Q: The target is a DUF551 domain-containing protein from Pseudomonadota: MPSNSQLASEWRQEQGFNGRGGVVIVFQGEVQGWVNELRDPEHWLSGCVAIDEAGQQWQTIAGSENAGAFMWLPLGDPDKSEKKS

The starting antibody Fv is: VH: QVQLVQSGAEVKKPGSSVKVSCKASGYTFTDGFIHWVRQAPGQGLEWMGIIFPKHNYAYYNQRFKGRVTITADESTSTAYMELSSLRSEDTAVYYCARMDILTVIVDYWGQGTLVTVSS VL: DIVMTQTPLSLSVTPGQPASISCRSSQSLKPPNGISRLHWYLQKPGQSPQLLIYKASNRFSGVPDRFSGSGSGTDFTLKISRVEAEDVGVYYCMQAKSHLATFGQGTKLEIK

Backbone model:
């Protein structure tokens, strides 16, 4: 099964989004779309993964499937826990 | 029965730091968030920040930029809030409060910790 | 930041009479296809805040049915159908739309 990074990279290549920045959103192995910047976790179900061109990932957590998520949790980024925007 | 028990009152001098603890019981500590909220004497509630203990990730109110650090120790089910470079206006009661990860409702609060900053 | 504005900032009520407190947010608190993430708390004298109403209109466990909440999006109201002496304290609205929360200024309720 392809990784989320592989799905995002292949989607960018197919759709012509290489070099456009932003993040590709994947849910349960399916690309949901692209947004220009990470924001508004409540607009996504929990369990969505955002992937930028550098391979940095975030996951939506908390909340119910119909109420939207509460937070974009960075995956593997230890500096996120200290000071943020 | 969820319970949040905070450390005792503290008296501090300007320029020093304070670290308040919040020990959680009655639920799985990693199944929730901990909010920190303060209340200056005679004033309203001021939100300071939130932590997700499972991954030890915290977000802060920008008003405290760089002065507040929120951490969690999963092994003791305890969250901590440290406020540095204290000023007299930091005199307040500091609360921790639990938010359930599924419902996202802030439902249980600690008893509060009075921090007095005086020269 | 989402600014929460409460009105009135204080009110004095004869026991048995109704009370109404308004809370307005600078942005919609309603996620798409969801319920507004707006909560009401009572802080009785000398106590920690306690949850009364969650997600705009749901009474928390143990809260008397004389308390009710309404509103959606940006405008919210807490009502007490018949004020009792034990209802004295400061009422706060809180937005938790996502991970960055804010409180209203508080409304002090006193018995006349």
């Amino acid at each position: 099964m392809p990784s989320n990074s592989q799905l995002a990279s292949e989607w960018r290549q197919e759709q012509g989004f290489n070099g456009r920045g932003g993040v590709v959103i994947v849910f349960q192995g399916e690309v949901q779309g692209w947004v220009n910047e990470l924001r508004d976790p409540e607009h996504w179900l929990s369990g969505c993964v955002a992937i930028d061109e550098a391979g940095q990932q975030w996951q939506t957590i908390a909340g119910s499937e119909n109420a939207g998520a509460f937070m974009w949790l960075p995956l593997g980024d230890p500096d996120k826990s200290e000071k943020k925007s | 029965q969820v319970q949040l028990v905070q450390s005792g009152a503290e008296v501090k001098k300007p320029g020093s730091s304070v670290k308040v603890s919040c020990k959680a019981s009655g639920y799985t500590f990693t199944d929730g968030f901990i909010h920190w909220v303060r209340q200056a004497p005679g004033q309203g509630l001021e939100w300071m920040g939130i932590i997700f203990p499972k991954h030890n990730y915290a977000y802060y109110n920008q008003r405290f930029k760089g002065r507040v650090t929120i951490t969690a120790d999963e092994s003791t089910s305890t969250a901590y809030m440290e406020l540095s470079s204290l000023r007299s206006e930091d005199t307040a009661v500091y609360y921790c409060a639990r938010m359930d990860i599924l419902t996202v409702i802030v439902d249980y609060w600690g008893q509060g910790t009075l921090v007095t900053v005086s020269s | 930041d989402i600014v929460m504005t409460q009105t009135p900032l204080s009110l004095s009520v004869t026991p048995g009479q109704p009370a109404s407190i308004s809370c307005r947010s600078s942005q919609s608190l309603k996620p798409p296809n969801g319920i507004s993430r707006l909560h009401w708390y009572l802080q009785k004298p000398g106590q920690s805040p306690q949850l009364l109403i969650y997600k705009a209109s749901n009474r928390f466990s143990g809260v008397p049915d004389r308390f009710s909440g309404s509103g959606s999006g940006t405008d919210f109201t807490l009502k007490i159908s018949r004020v009792e002496a034990e209802d004295v304290g400061v009422y706060y609205c809180m937005q938790a739309k996502s991970h960055l929360a804010t409180f209203g200024q508080g409304t002090k309720l006193e018995i006349k």

How does it sit?

A: Both chains gather around target F70 and M71. Heavy-chain loops cover target I61 to G63, L73 and P74, while light-chain loops meet target P41 to H43 and A67 to A69. Numbering is sequential along each chain. All structures and binding effects here come from computation, not measurement.

Q: What does heavy-chain Y57A/Y59F with light-chain G34T do?

A: It is predicted to be tolerated, with no gain, so the parent sequence stays. Heavy-chain A57 gives up most packing on target L73 and P74. Heavy-chain F59 reaches P74 but lacks the hydroxyl that bonds to the target W72 backbone. Light-chain T34 settles against target A67.

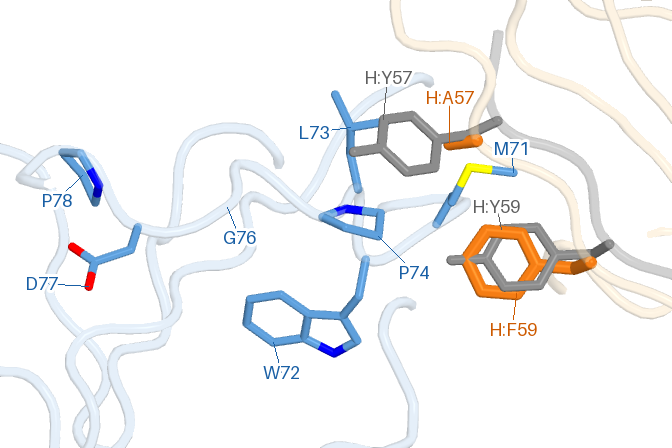
Heavy-chain Y57A/Y59F near target M71 to P74, with old side chains gray, new ones orange and target residues blue. These views use one predicted model apiece and draw its polar contacts as dashes; the text counts only contacts that most of the models share.

Q: And heavy-chain I50E/F52R/Y59F?

A: Computed binding goes down sharply, and no reliable pose emerges. In the parent sequence, heavy-chain I50 and F52 cover target F70, I61 and L73, a hydrophobic surface that probably suits charges poorly.

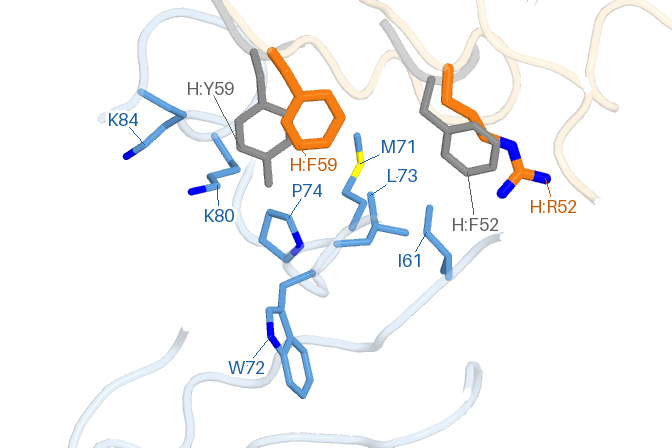
Heavy-chain F52R/Y59F overlaid on the earlier pose, near target I61, M71 and L73.

Q: What about light-chain P32I?

A: This swap is expected to help and enters the parent sequence. Isoleucine keeps the contact with target H43 and adds backbone hydrogen bonds with target E42 and G68. Unlike proline, it has a backbone NH and freedom to adjust, which plausibly explains the gain.

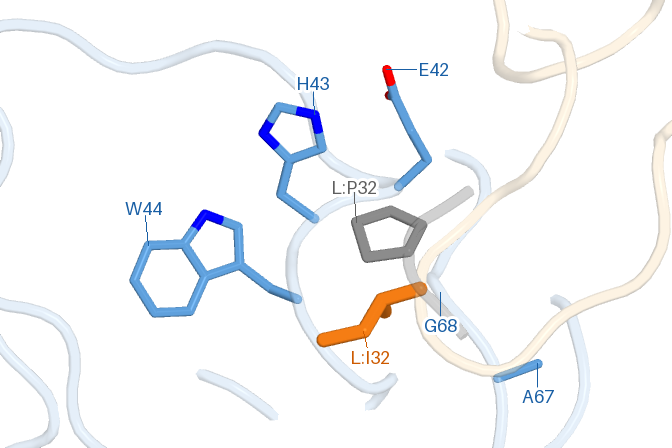
Light-chain P32I beside target E42, H43 and G68.

Q: How does heavy-chain M99V with light-chain R37F/S98L fare?

A: It is predicted to be very damaging, leaving the pose uncertain. The light-chain swaps remove side chains that hydrogen-bond to target G68 and E42, and the heavy-chain swap shortens one lying against target F70. Any of these could matter.

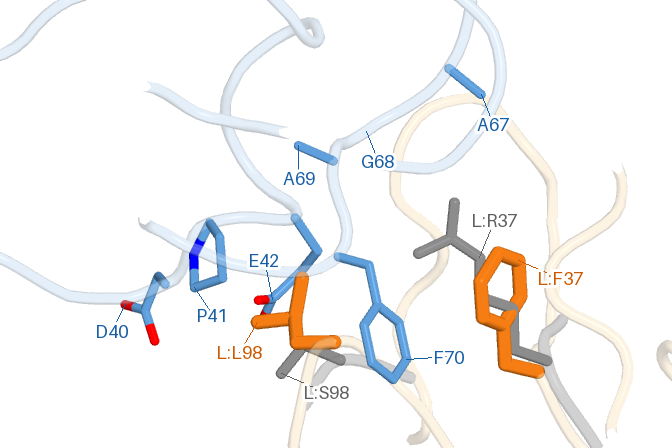
Light-chain R37F/S98L overlaid on the earlier pose, near target E42 and G68.

Q: And heavy-chain F33W/L102E with light-chain H99G?

A: This step is expected to hurt badly, and its placement is unresolved. Tryptophan may crowd target A62, F70 and M71, while glycine removes a side chain resting on target P41, F70 and M71.

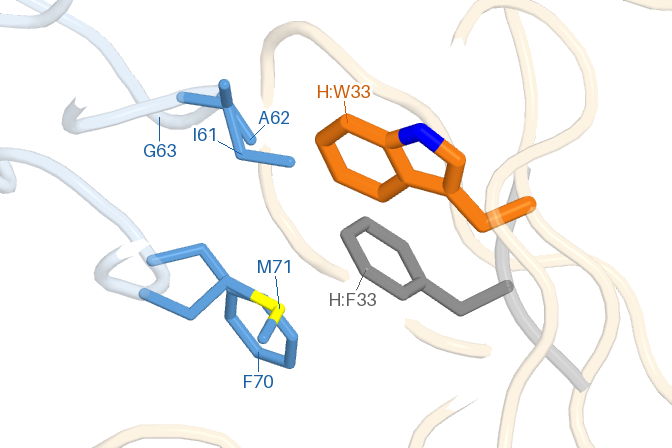
Heavy-chain F33W beside target A62, F70 and M71.

Q: What comes of heavy-chain Y57K/Y59L with light-chain P31T?

A: Computed binding falls steeply, without a dependable structure to explain it. One possible cost is losing both tyrosines, which cover target M71, L73 and P74 and bond to the W72 backbone.

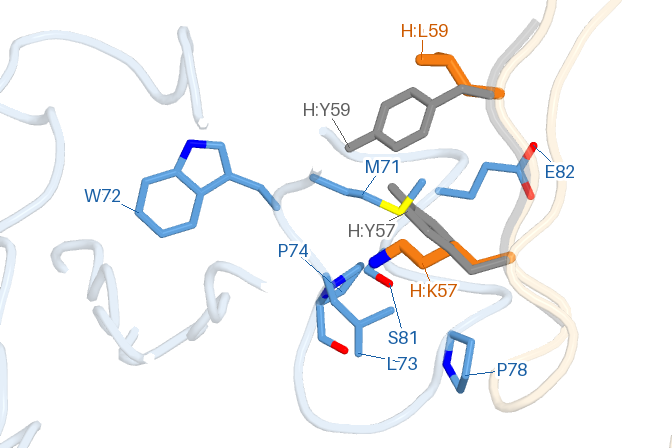
Heavy-chain Y57K/Y59L overlaid on the earlier pose, near target M71 to P74.

Q: How about heavy-chain H55V with light-chain P31D/L100T?

A: The trio is predicted to be advantageous and joins the parent sequence. Valine keeps the contact with target L73, while both new light-chain residues only graze the target. Light-chain H99 gains a hydrogen bond to the target W72 backbone, although some heavy-chain packing is lost. The benefit may be indirect, and no single swap can take credit.

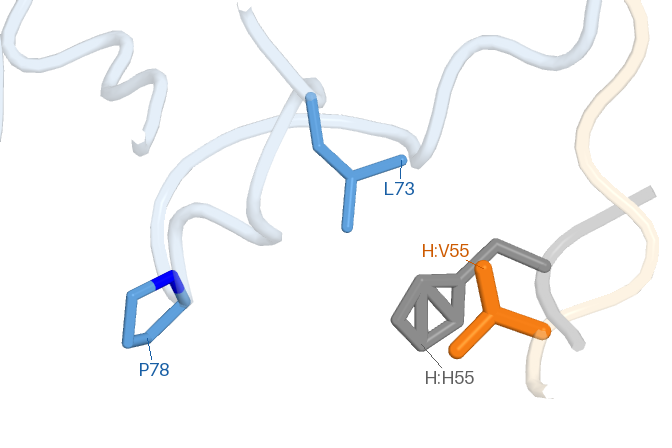
Heavy-chain H55V beside target L73 and P78.

Q: And heavy-chain V55L/M99F with light-chain S98I?

A: Computed binding goes far down, with no trustworthy pose. Isoleucine cannot reproduce serine's hydrogen bond to target E42, and the added bulk may crowd target F70.

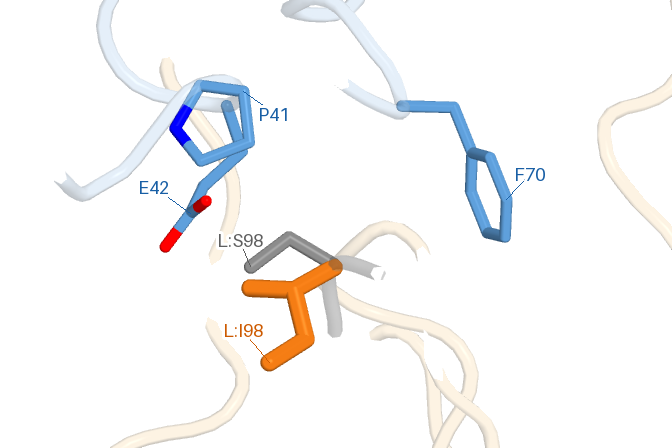
Light-chain S98I beside target P41, E42 and F70.

Q: What does heavy-chain F52Y with light-chain A96L/H99Q do?

A: Computed binding goes up, and this becomes the parent sequence. Heavy-chain Y52 spans target I61 and L73, and light-chain L96 lies against target F70, which alanine hardly reaches. Light-chain Q99 preserves the hydrogen bonds to the target backbone at F70 and W72. Fuller hydrophobic coverage is a likely reason, though the swaps are not separated.

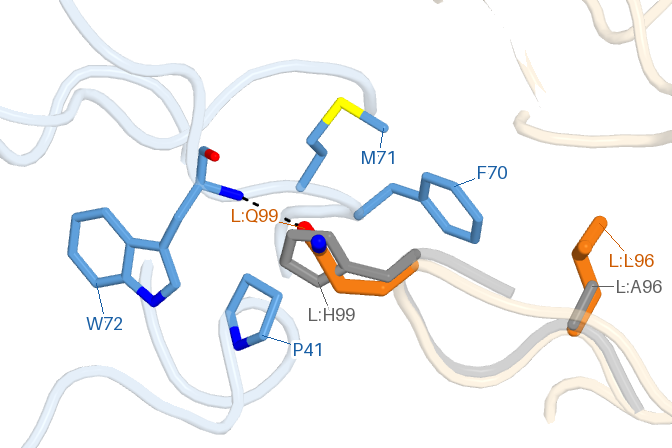
Light-chain A96L/H99Q beside target F70, M71 and W72.

Q: What about heavy-chain Y52H/L102Q with light-chain Q99L?

A: These swaps are expected to hurt greatly, and the pose is unreliable. Leucine cannot make glutamine's side-chain bond to target W72, and histidine may cover target I61 and L73 less well.

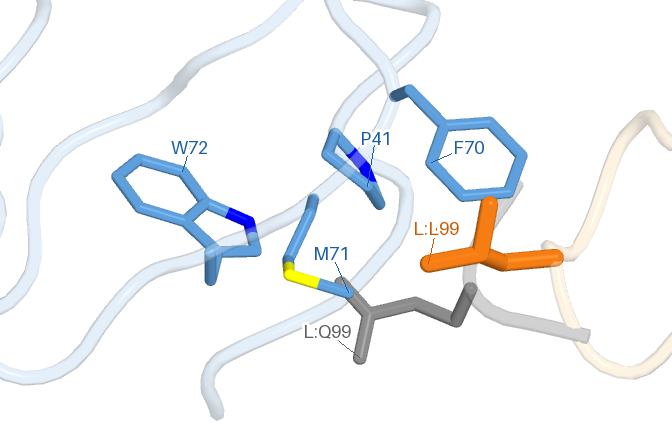
Light-chain Q99L overlaid on the earlier pose, near target F70 to W72.

Q: And heavy-chain V104E alone?

A: It is predicted to be tolerated, but is not carried forward. Glutamate stays against target A62 and trades packing on F70 for a hydrogen bond to the G63 backbone, apparently an even exchange.

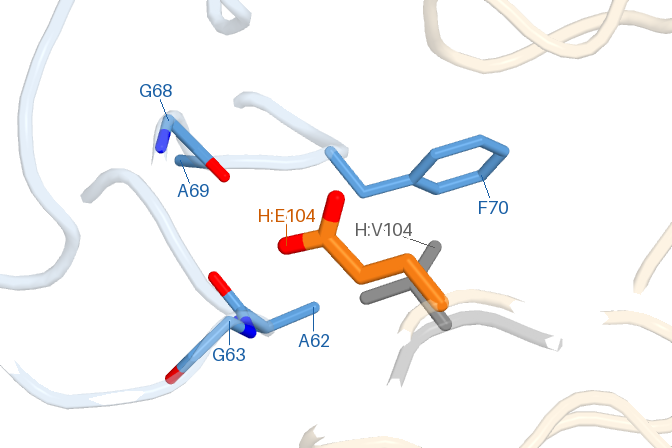
Heavy-chain V104E beside target A62, G63 and F70.

Q: How does heavy-chain L102T with light-chain K30H/I32H fare?

A: This step is expected to hurt. Heavy-chain T102 retains the backbone bond with target S64, and light-chain position 30 remains peripheral. Light-chain H32 still meets target H43 but loses the backbone bond with E42, a plausible though unisolated cause.

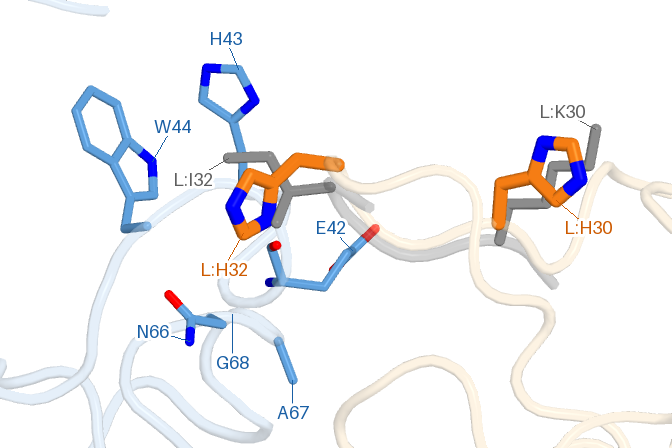
Light-chain K30H/I32H beside target E42 and H43.

Q: What happens with heavy-chain Y57R?

A: Computed binding drops sharply. Tyrosine lies across target M71, L73 and P74, whereas arginine keeps only P74, and contacts regained by heavy-chain Y59 do not compensate. Since alanine here is tolerated in an earlier combination, the long, charged side chain may matter more than the missing ring.

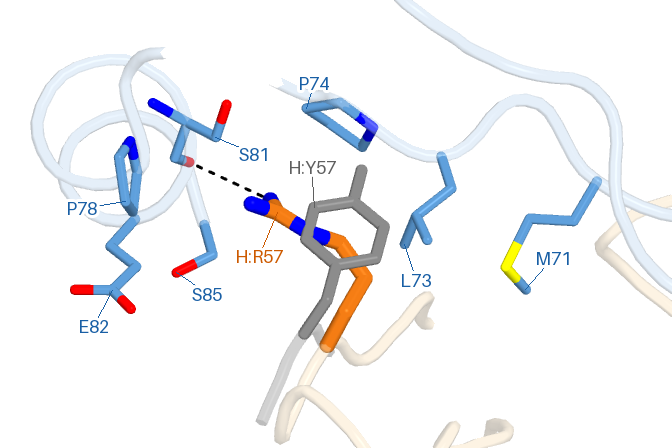
Heavy-chain Y57R beside target M71, L73 and P74.

Q: And light-chain Q99V?

A: The swap is predicted to be severely damaging. Valine touches target F70 and M71, but the hydrogen bonds to F70 and W72 vanish, and light-chain S98 loses hold of target P41 and E42. A short, branched, nonpolar residue probably unsettles this loop.

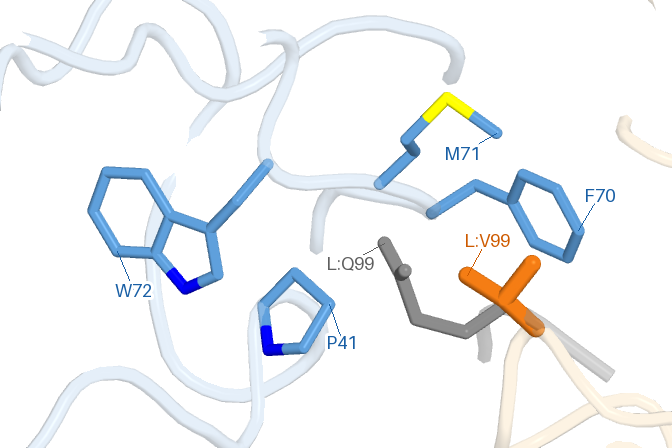
Light-chain Q99V beside target P41 and F70 to W72.

Q: What about light-chain D31A?

A: Computed binding holds about level, so the parent sequence stands. Both residues rest against target E42, suggesting that the aspartate's charge contributes little.

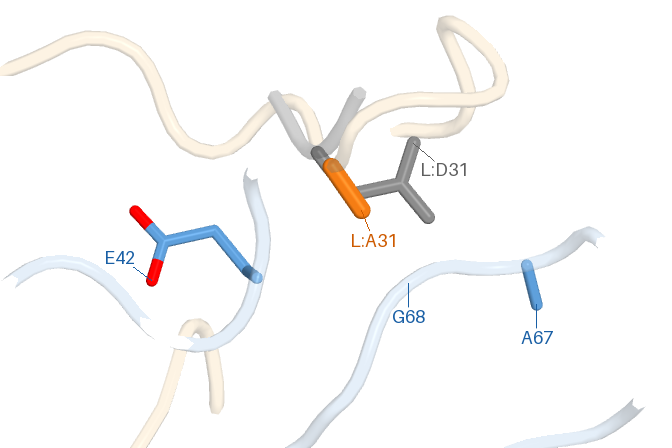
Light-chain D31A beside target E42, A67 and G68.

Q: And light-chain S98R?

A: It is expected to make little difference and is not kept. Arginine gives up serine's packing on target P41, E42 and F70, but forms a salt bridge with target D40 and a backbone hydrogen bond to E42, which may offset the loss.

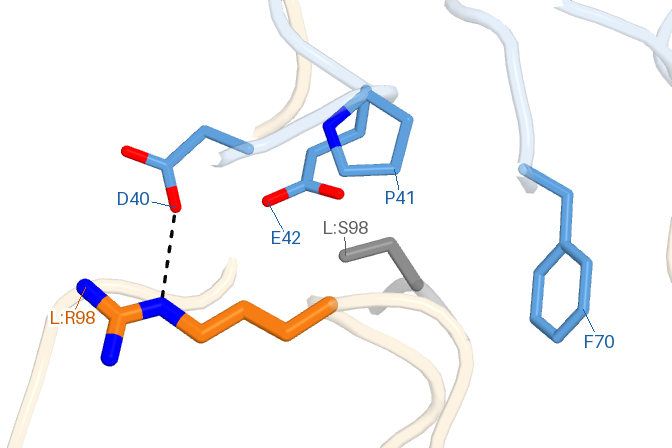
Light-chain S98R beside target D40, P41 and E42.

Q: Which design comes out best overall?

A: It carries heavy-chain F52Y/H55V and light-chain P31D/P32I/A96L/H99Q/L100T. Its predicted binding is far better than the start's, and its interface is modelled with confidence.

Its sequence is: VH: QVQLVQSGAEVKKPGSSVKVSCKASGYTFTDGFIHWVRQAPGQGLEWMGIIYPKVNYAYYNQRFKGRVTITADESTSTAYMELSSLRSEDTAVYYCARMDILTVIVDYWGQGTLVTVSS VL: DIVMTQTPLSLSVTPGQPASISCRSSQSLKDINGISRLHWYLQKPGQSPQLLIYKASNRFSGVPDRFSGSGSGTDFTLKISRVEAEDVGVYYCMQLKSQTATFGQGTKLEIK

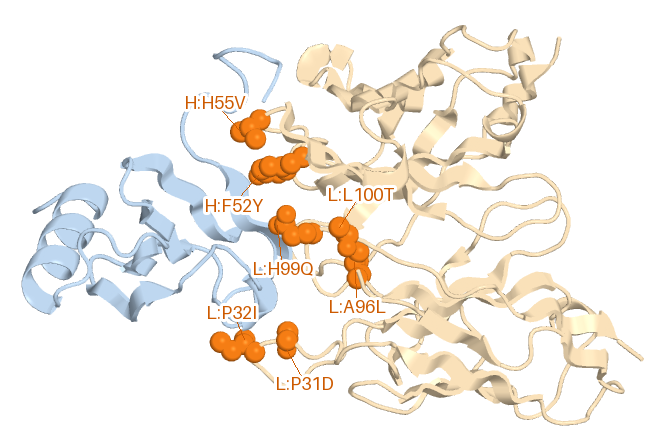
The final complex, with the target pale blue, the binder pale orange and side chains that differ from the start as orange spheres.

Q: What does this target want from a binder?

A: The predictions favor hydrophobic cover over target I61, F70, M71, L73 and P74. Aromatic rings at heavy-chain 33, 52 and 57 supply it, along with nonpolar side chains at heavy-chain 50, 55 and 99 and light-chain 96.

They also favor hydrogen bonds to the target's exposed backbone. Light-chain 99 suits glutamine or histidine, which pair with target F70 through the backbone and can also reach W72. Light-chain 32 suits isoleucine, whose backbone bonds with target E42. Light-chain R37 holds target G68 and A69, and the backbone of heavy-chain 101 and 102 pairs with target G63 and S64. Near acidic target D40 and E42, lysine fits at light-chain 97, and serine or arginine at 98.

Light-chain 31 and heavy-chain 104 allow some variation. The clearest things to avoid are arginine at heavy-chain 57 and valine at light-chain 99. Combinations that put charge on the hydrophobic patch or strip the light-chain hydrogen bonds are also predicted to fare poorly.